The target was a DUF4258 domain-containing protein from a Candidatus Bathyarchaeota archaeon, possibly one domain of the full protein.

Target sequence: MKERGIGIEDLRRVFENPIFRFYDVSSRAEVTIGESILYDLKIFLVVIFRRKDDCLHIITIYPIRNVREEVERKVKSGRWIQI

The binder was an antibody Fv, with a heavy chain (HC) and a light chain (LC), each numbered sequentially along the chain shown.

Starting design: VH: DVQLQESGPSLVKPSQTLSLTCSVTGDSVSSGFWSWIRKFPGNRLEYMGYVDFGGSTYYNPSLKSRISITRDTSKNQYYLDLNSVTTEDTATYYCANLNLDYWGQGTLVTVSA VL: DIVLTQSPATLSVTPGNSVSLSCRASQSITYNLHWYQQKSHESPRLLIKAAFLLESGIPSRFSGSGSGTDFTLSINSVETEDFGMYFCQQSRQDPRTFGGGTKLEIK

The site on the target comprised a stretch from E16 to Y23, mostly strand, with R28 nearby; a helical face bearing R68, V71, E72, V75 and K76; and the C-terminal tail, I81 to I83. Below, binder residues carry HC or LC, and unprefixed residues belong to the target. Every structure and every effect on binding described here was computed, and none was measured. Each mutant was built on the best design so far, the incumbent, and compared with it.

The first mutant combined LC T30K and LC H34A. The threonine, in CDR-L1, had packed against I19 and hydrogen-bonded to its backbone, while the histidine only grazed Q82. Predicted binding was much weaker. No reliable pose emerged, so the new residues could not be assigned contacts. A long, charged lysine may have fitted poorly so near the target backbone, or alanine may have left a gap near Q82. The starting design remained the incumbent.

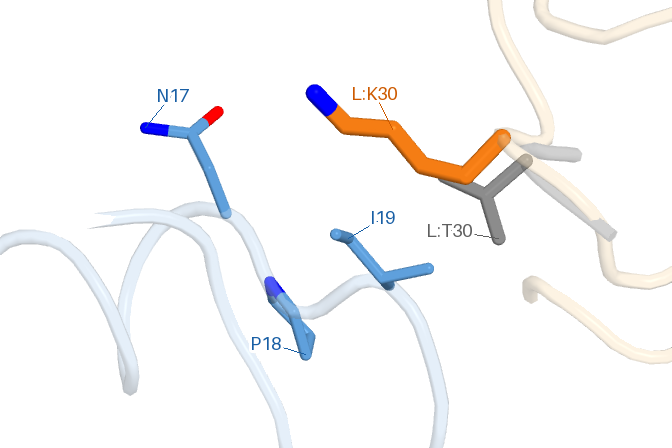
LC T30K beside N17, P18 and I19, with the old side chain in gray, the new one in orange and target residues in blue. Only one of the repeated predictions is pictured each time, with dashes for its possible hydrogen bonds; only those that persist from model to model count as bonds in the text.

HC F53Y added a hydroxyl to a CDR-H2 phenylalanine that lay against Y23. The modelled interaction was essentially unchanged. Tyrosine packed on Y23 as well, suggesting that the shared ring did the work in this setting. The mutation was not retained.

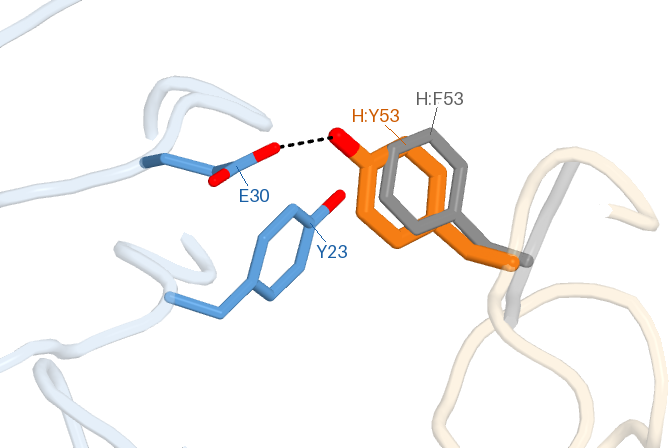
HC F53Y with Y23 and E30, the old binder overlaid on the new pose.

Next came HC L98I, at a CDR-H3 leucine that packed on I83. Predicted binding was stronger, and this mutant became the incumbent. The isoleucine, however, only brushed Q82, and neighboring HC N99 lost both its packing on Q82 and its hydrogen bond to that residue's backbone. The contacts did not explain the gain. One possibility was that branching closer to the main chain favored a useful loop shape.

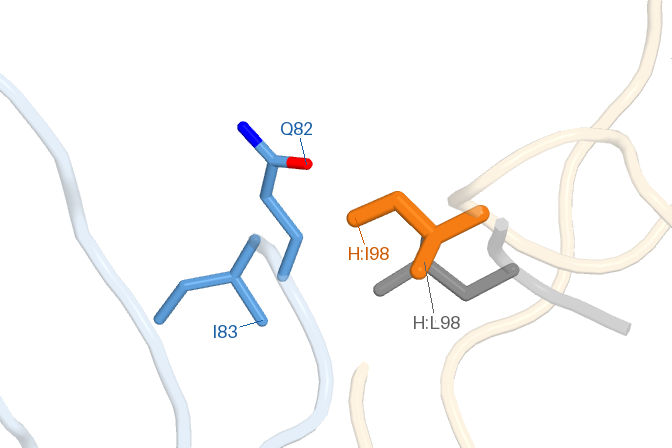
HC L98I beside Q82 and I83.

LC T30G was then paired with LC D94N. The threonine still had its packing and hydrogen bond with I19; the aspartate, in CDR-L3, had no consistent partner. The modelled interaction got stronger, and both mutations were carried forward. Glycine made only light contact with P18 and I19, and the asparagine stayed clear of the target, but LC Y31 gained a backbone-to-backbone hydrogen bond with I19. HC N99 recovered its bond to the Q82 backbone and HC L100 packed on I81, while HC F33 left I83 and LC N32 lost its bond to Q82. Removing the side chain may have let CDR-L1 settle against the strand, although the accompanying loss of a negative charge could also have mattered.

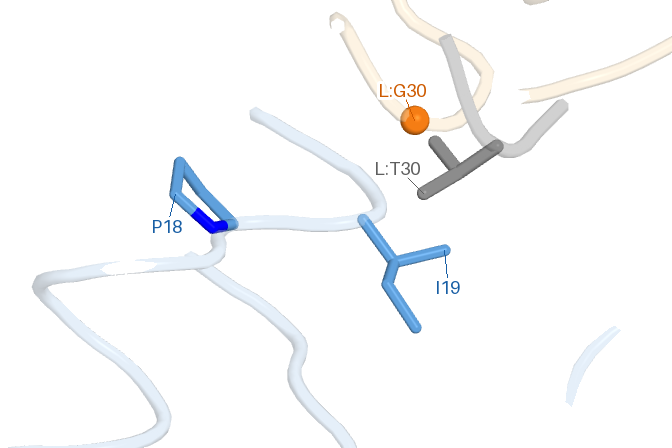
LC T30G next to P18 and I19.

The following mutant carried HC N99S and LC L53I. The asparagine had packed on I81 and bonded to the Q82 backbone, and the CDR-L2 leucine had rested on E72 and V75. Together they were expected to help, and the incumbent took both. Serine packed on Q82, while isoleucine spread across V71, E72, V75 and K76. HC I98 and LC R96 gained packing on I83, whereas HC L100 came away from I81 and LC N32 from R21. Isoleucine plausibly suited the helix's valines and the nonpolar stems of its charged residues, and the smaller serine may have made room for the tail. Neither was tested alone.

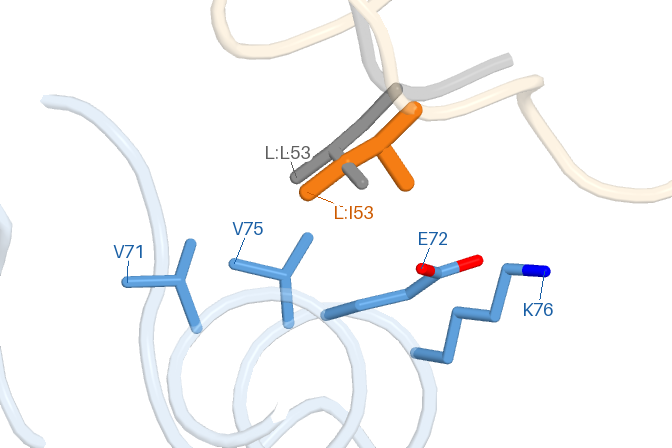
LC L53I against V71, E72, V75 and K76.

LC A50G and LC I53V each trimmed a carbon from CDR-L2, where the alanine packed on F20 and the isoleucine covered the helix from V71 to K76. Predicted binding became far weaker, and the pair was dropped. The pose shifted: glycine scarcely reached I19 and F20, and valine left the helix for F20 and F22. In CDR-L3, LC S91 lost its backbone hydrogen bond to R21, and LC R92 its bond to the E16 backbone. The loop probably needed some of the lost bulk to hold its place between strand and helix.

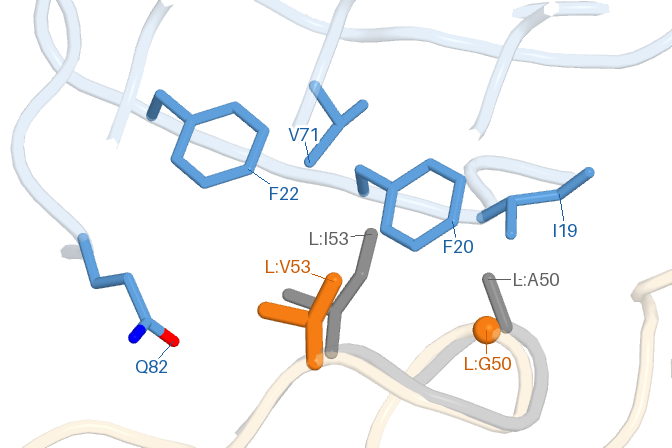
LC I53V and LC A50G with I19, F20, F22, V71 and Q82, the old binder overlaid on the new pose.

LC I53Y changed the same helix-facing isoleucine, this time alongside LC R96T. That CDR-L3 arginine packed on I83 and bonded to its backbone, while sitting near the similarly charged R21. The modelled interaction got much weaker, with no trustworthy pose. Tyrosine may have been too large for the helical surface, or threonine too short to reach the tail. The incumbent stood.

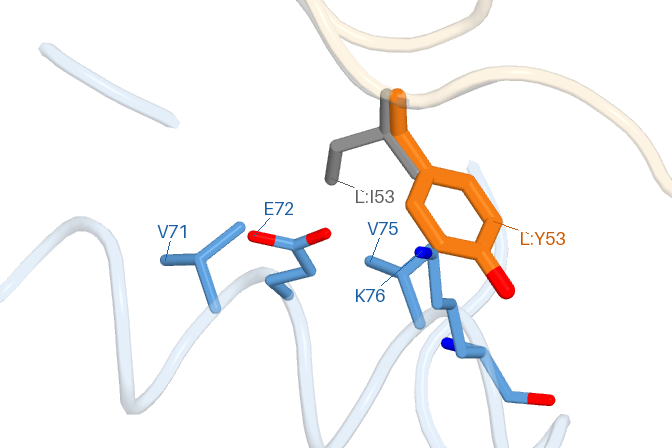
LC I53Y by V71, E72, V75 and K76, the mutant overlaid on the incumbent's pose.

LC F52E, made alone, replaced a CDR-L2 ring that packed against F20 and R68. It was expected to hurt severely and was discarded. The complex could not be modelled with confidence. Although glutamate might in principle have paired with R68, the site apparently preferred a broad nonpolar face against F20 and the arginine's side chain. Nearby E72 may also have disfavored another negative charge.

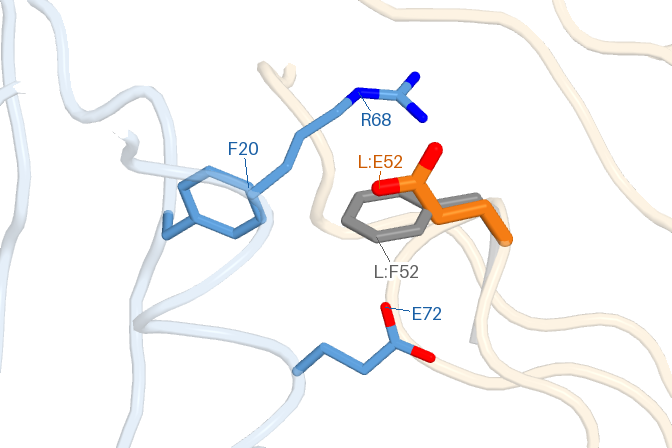
LC F52E near F20, R68 and E72, the mutant overlaid on the incumbent's pose.

HC F53Y was tried again on the updated incumbent, in which the phenylalanine still packed on Y23. Here predicted binding was far weaker, and phenylalanine stayed. The tyrosine kept Y23, packed on E30, and hydrogen-bonded to E30 and the R51 backbone. Across the interface, LC N32 and LC S91 gained bonds to Q82, but LC N32 lost its packing on F20 and LC S91 its backbone bond to R21. The hydroxyl's new partners may have drawn the binder away from a better fit on the strand. A mutation that had been neutral in one background was thus costly in another, despite new hydrogen bonds.

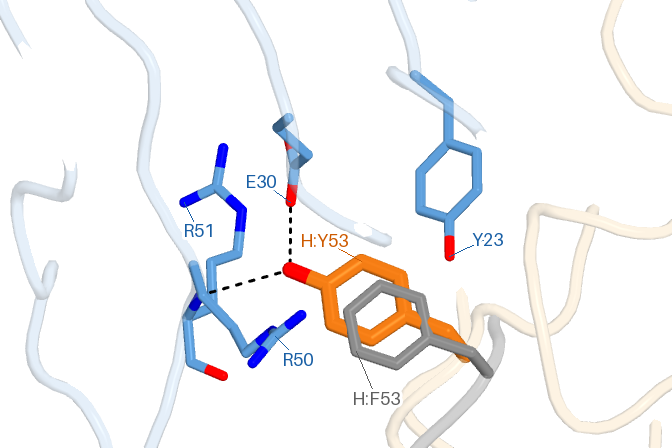
HC F53Y with Y23, E30, R50 and R51, the old binder overlaid on the new pose.

Another mutant joined HC F33D to LC F52V. The first phenylalanine, in CDR-H1, packed on Y23, and the second on F20 and R68. The modelled interaction weakened sharply, and neither mutation was kept. No credible pose was found. Losing aromatic packing on both chains was a likely cause, consistent with LC F52E, but the share due to each position was unknown.

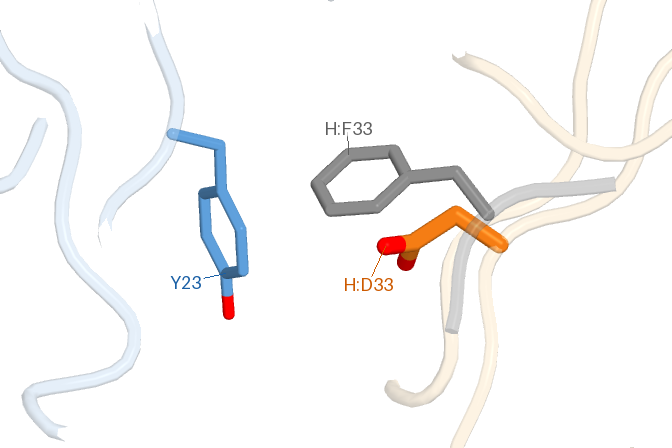
HC F33D beside Y23, the mutant overlaid on the incumbent's pose.

LC R96K exchanged one positive side chain for another. The arginine had packed on I83 and bonded to its backbone, close to the positive R21. Predicted binding was stronger, making this the new incumbent. Lysine kept the I83 backbone bond and added a hydrogen bond to Q82, and the close approach to R21 disappeared. LC S91 gained packing on Q82, while LC A50 lost its packing on F20. The slimmer lysine probably reached the tail's oxygen atoms with less repulsion from R21.

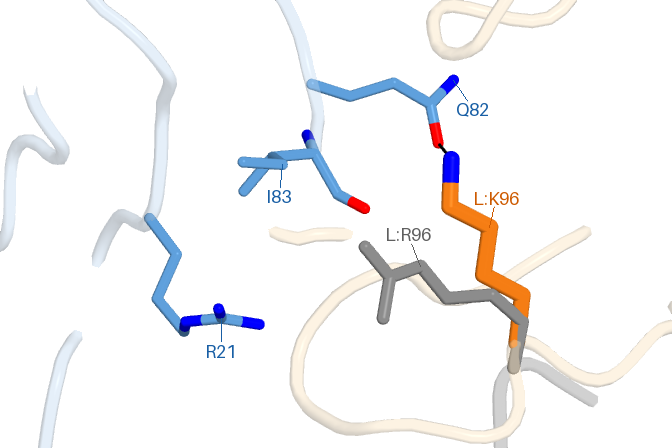
LC R96K among R21, Q82 and I83.

HC S99T and LC Y31I each introduced a side chain branched next to the backbone. In the incumbent, the serine's main chain bonded to Q82, while the tyrosine packed on F20 and shared a backbone hydrogen bond with I19. The pair was expected to hurt badly and was set aside. No dependable pose remained. Branching could have disturbed either main-chain bond, and the loss of the ring on F20 offered another explanation.

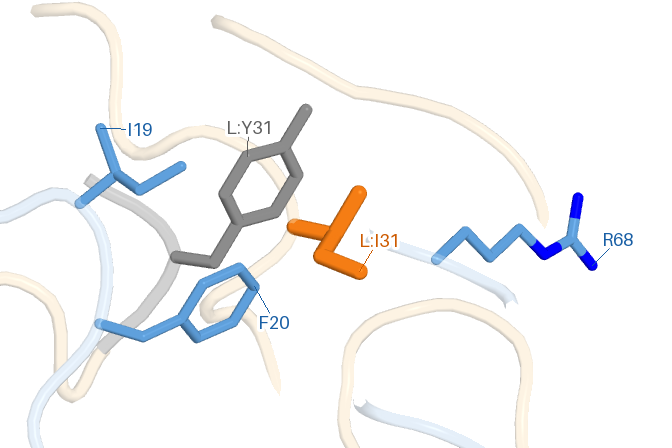
LC Y31I near I19, F20 and R68.

LC Y31L then changed only that tyrosine, with its I19 bond and F20 packing. The modelled interaction got much weaker, so tyrosine was retained. Leucine preserved the backbone bond and packed on I19, F20 and R68, and the contacts alone did not account for the loss. Taken with the isoleucine mutant, this suggested that tyrosine's flat ring, or perhaps its hydroxyl, supplied something an aliphatic side chain could not.

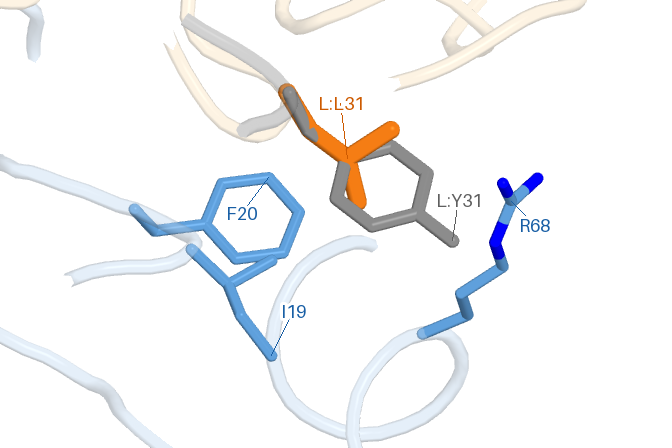
LC Y31L with I19, F20 and R68.

HC G32N added a side chain at a CDR-H1 position with no lasting target contact. Predicted binding stayed about the same. The asparagine found no partner either, presumably because it lay outside the interface, and the incumbent kept glycine.

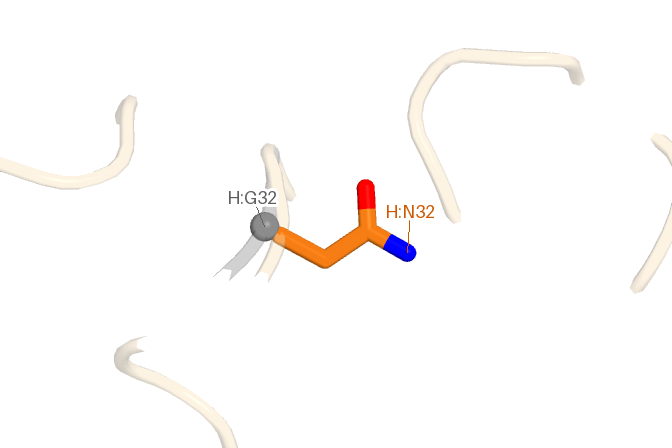
HC G32N, with no target residue near enough to be drawn.

LC K49W was combined with LC Q89L. The framework lysine packed on V75, and the CDR-L3 glutamine hydrogen-bonded to Q82. Predicted binding was far weaker, and the incumbent was unchanged. The mutant had no convincing pose. Tryptophan may have crowded the helix, and leucine could not have supplied the hydrogen bond to Q82; either might have been enough.

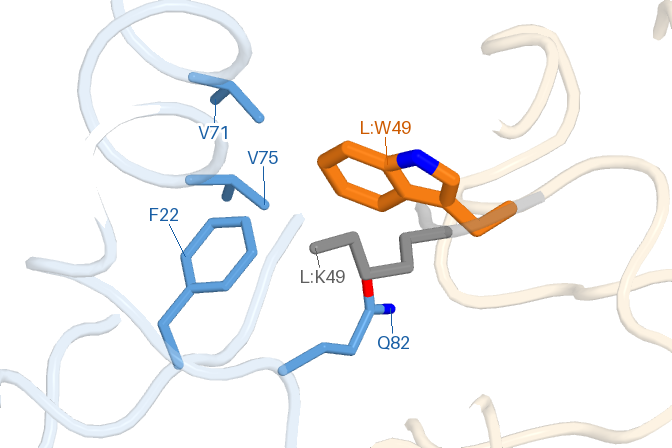
LC K49W with F22, V71, V75 and Q82.

LC Q93N shortened a CDR-L3 glutamine that just touched R21. It was expected to make little difference. Asparagine had no persistent target contact, which suggested that the glancing one had contributed little. The mutation was not adopted.

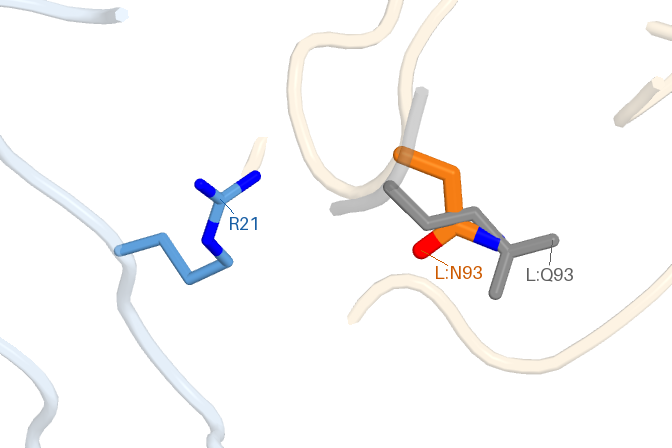
LC Q93N near R21.

The best design overall was therefore the incumbent established by LC R96K. It carried HC L98I and N99S, and LC T30G, L53I, D94N and R96K. Its predicted binding was much stronger than that of the starting design, and its interface was modelled with confidence.

Final design: VH: DVQLQESGPSLVKPSQTLSLTCSVTGDSVSSGFWSWIRKFPGNRLEYMGYVDFGGSTYYNPSLKSRISITRDTSKNQYYLDLNSVTTEDTATYYCANISLDYWGQGTLVTVSA VL: DIVLTQSPATLSVTPGNSVSLSCRASQSIGYNLHWYQQKSHESPRLLIKAAFILESGIPSRFSGSGSGTDFTLSINSVETEDFGMYFCQQSRQNPKTFGGGTKLEIK

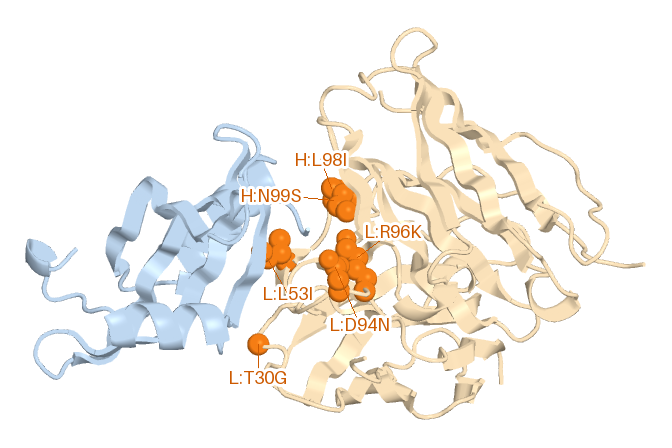
The final complex, with the target in pale blue, the binder in pale orange and side chains that differed from the start as orange spheres.

The predictions favored a binder that held the strand, helix and tail together, mostly through the light chain. Along the strand, LC Y31, N32, S91 and R92 made backbone-involving hydrogen bonds between E16 and R21, and glycine at LC 30 was part of a favorable pair. Around F20, the preference was for aromatic rings at LC 31 and LC 52, with LC A50 packing on adjacent F22. HC F33 and HC F53 supplied rings for Y23. On the helix, the favored design used a medium-sized hydrophobic residue, LC I53, with LC K49 lying on V75.

At the tail, the predictions favored polar partners for Q82, namely LC Y36, LC Q89, LC K96 and the backbone of HC S99, and nonpolar packing on I83 from HC I98 and HC F33. The individually supported gains were isoleucine over leucine at HC 98 and lysine over arginine at LC 96, near R21. The clearest changes to avoid were a charge at LC 52, leucine at LC 31 and, in the improved background, tyrosine at HC 53. Shrinking or enlarging the helix-facing residues also fared poorly, though only in paired mutations, and additional contacts alone did not ensure stronger predicted binding.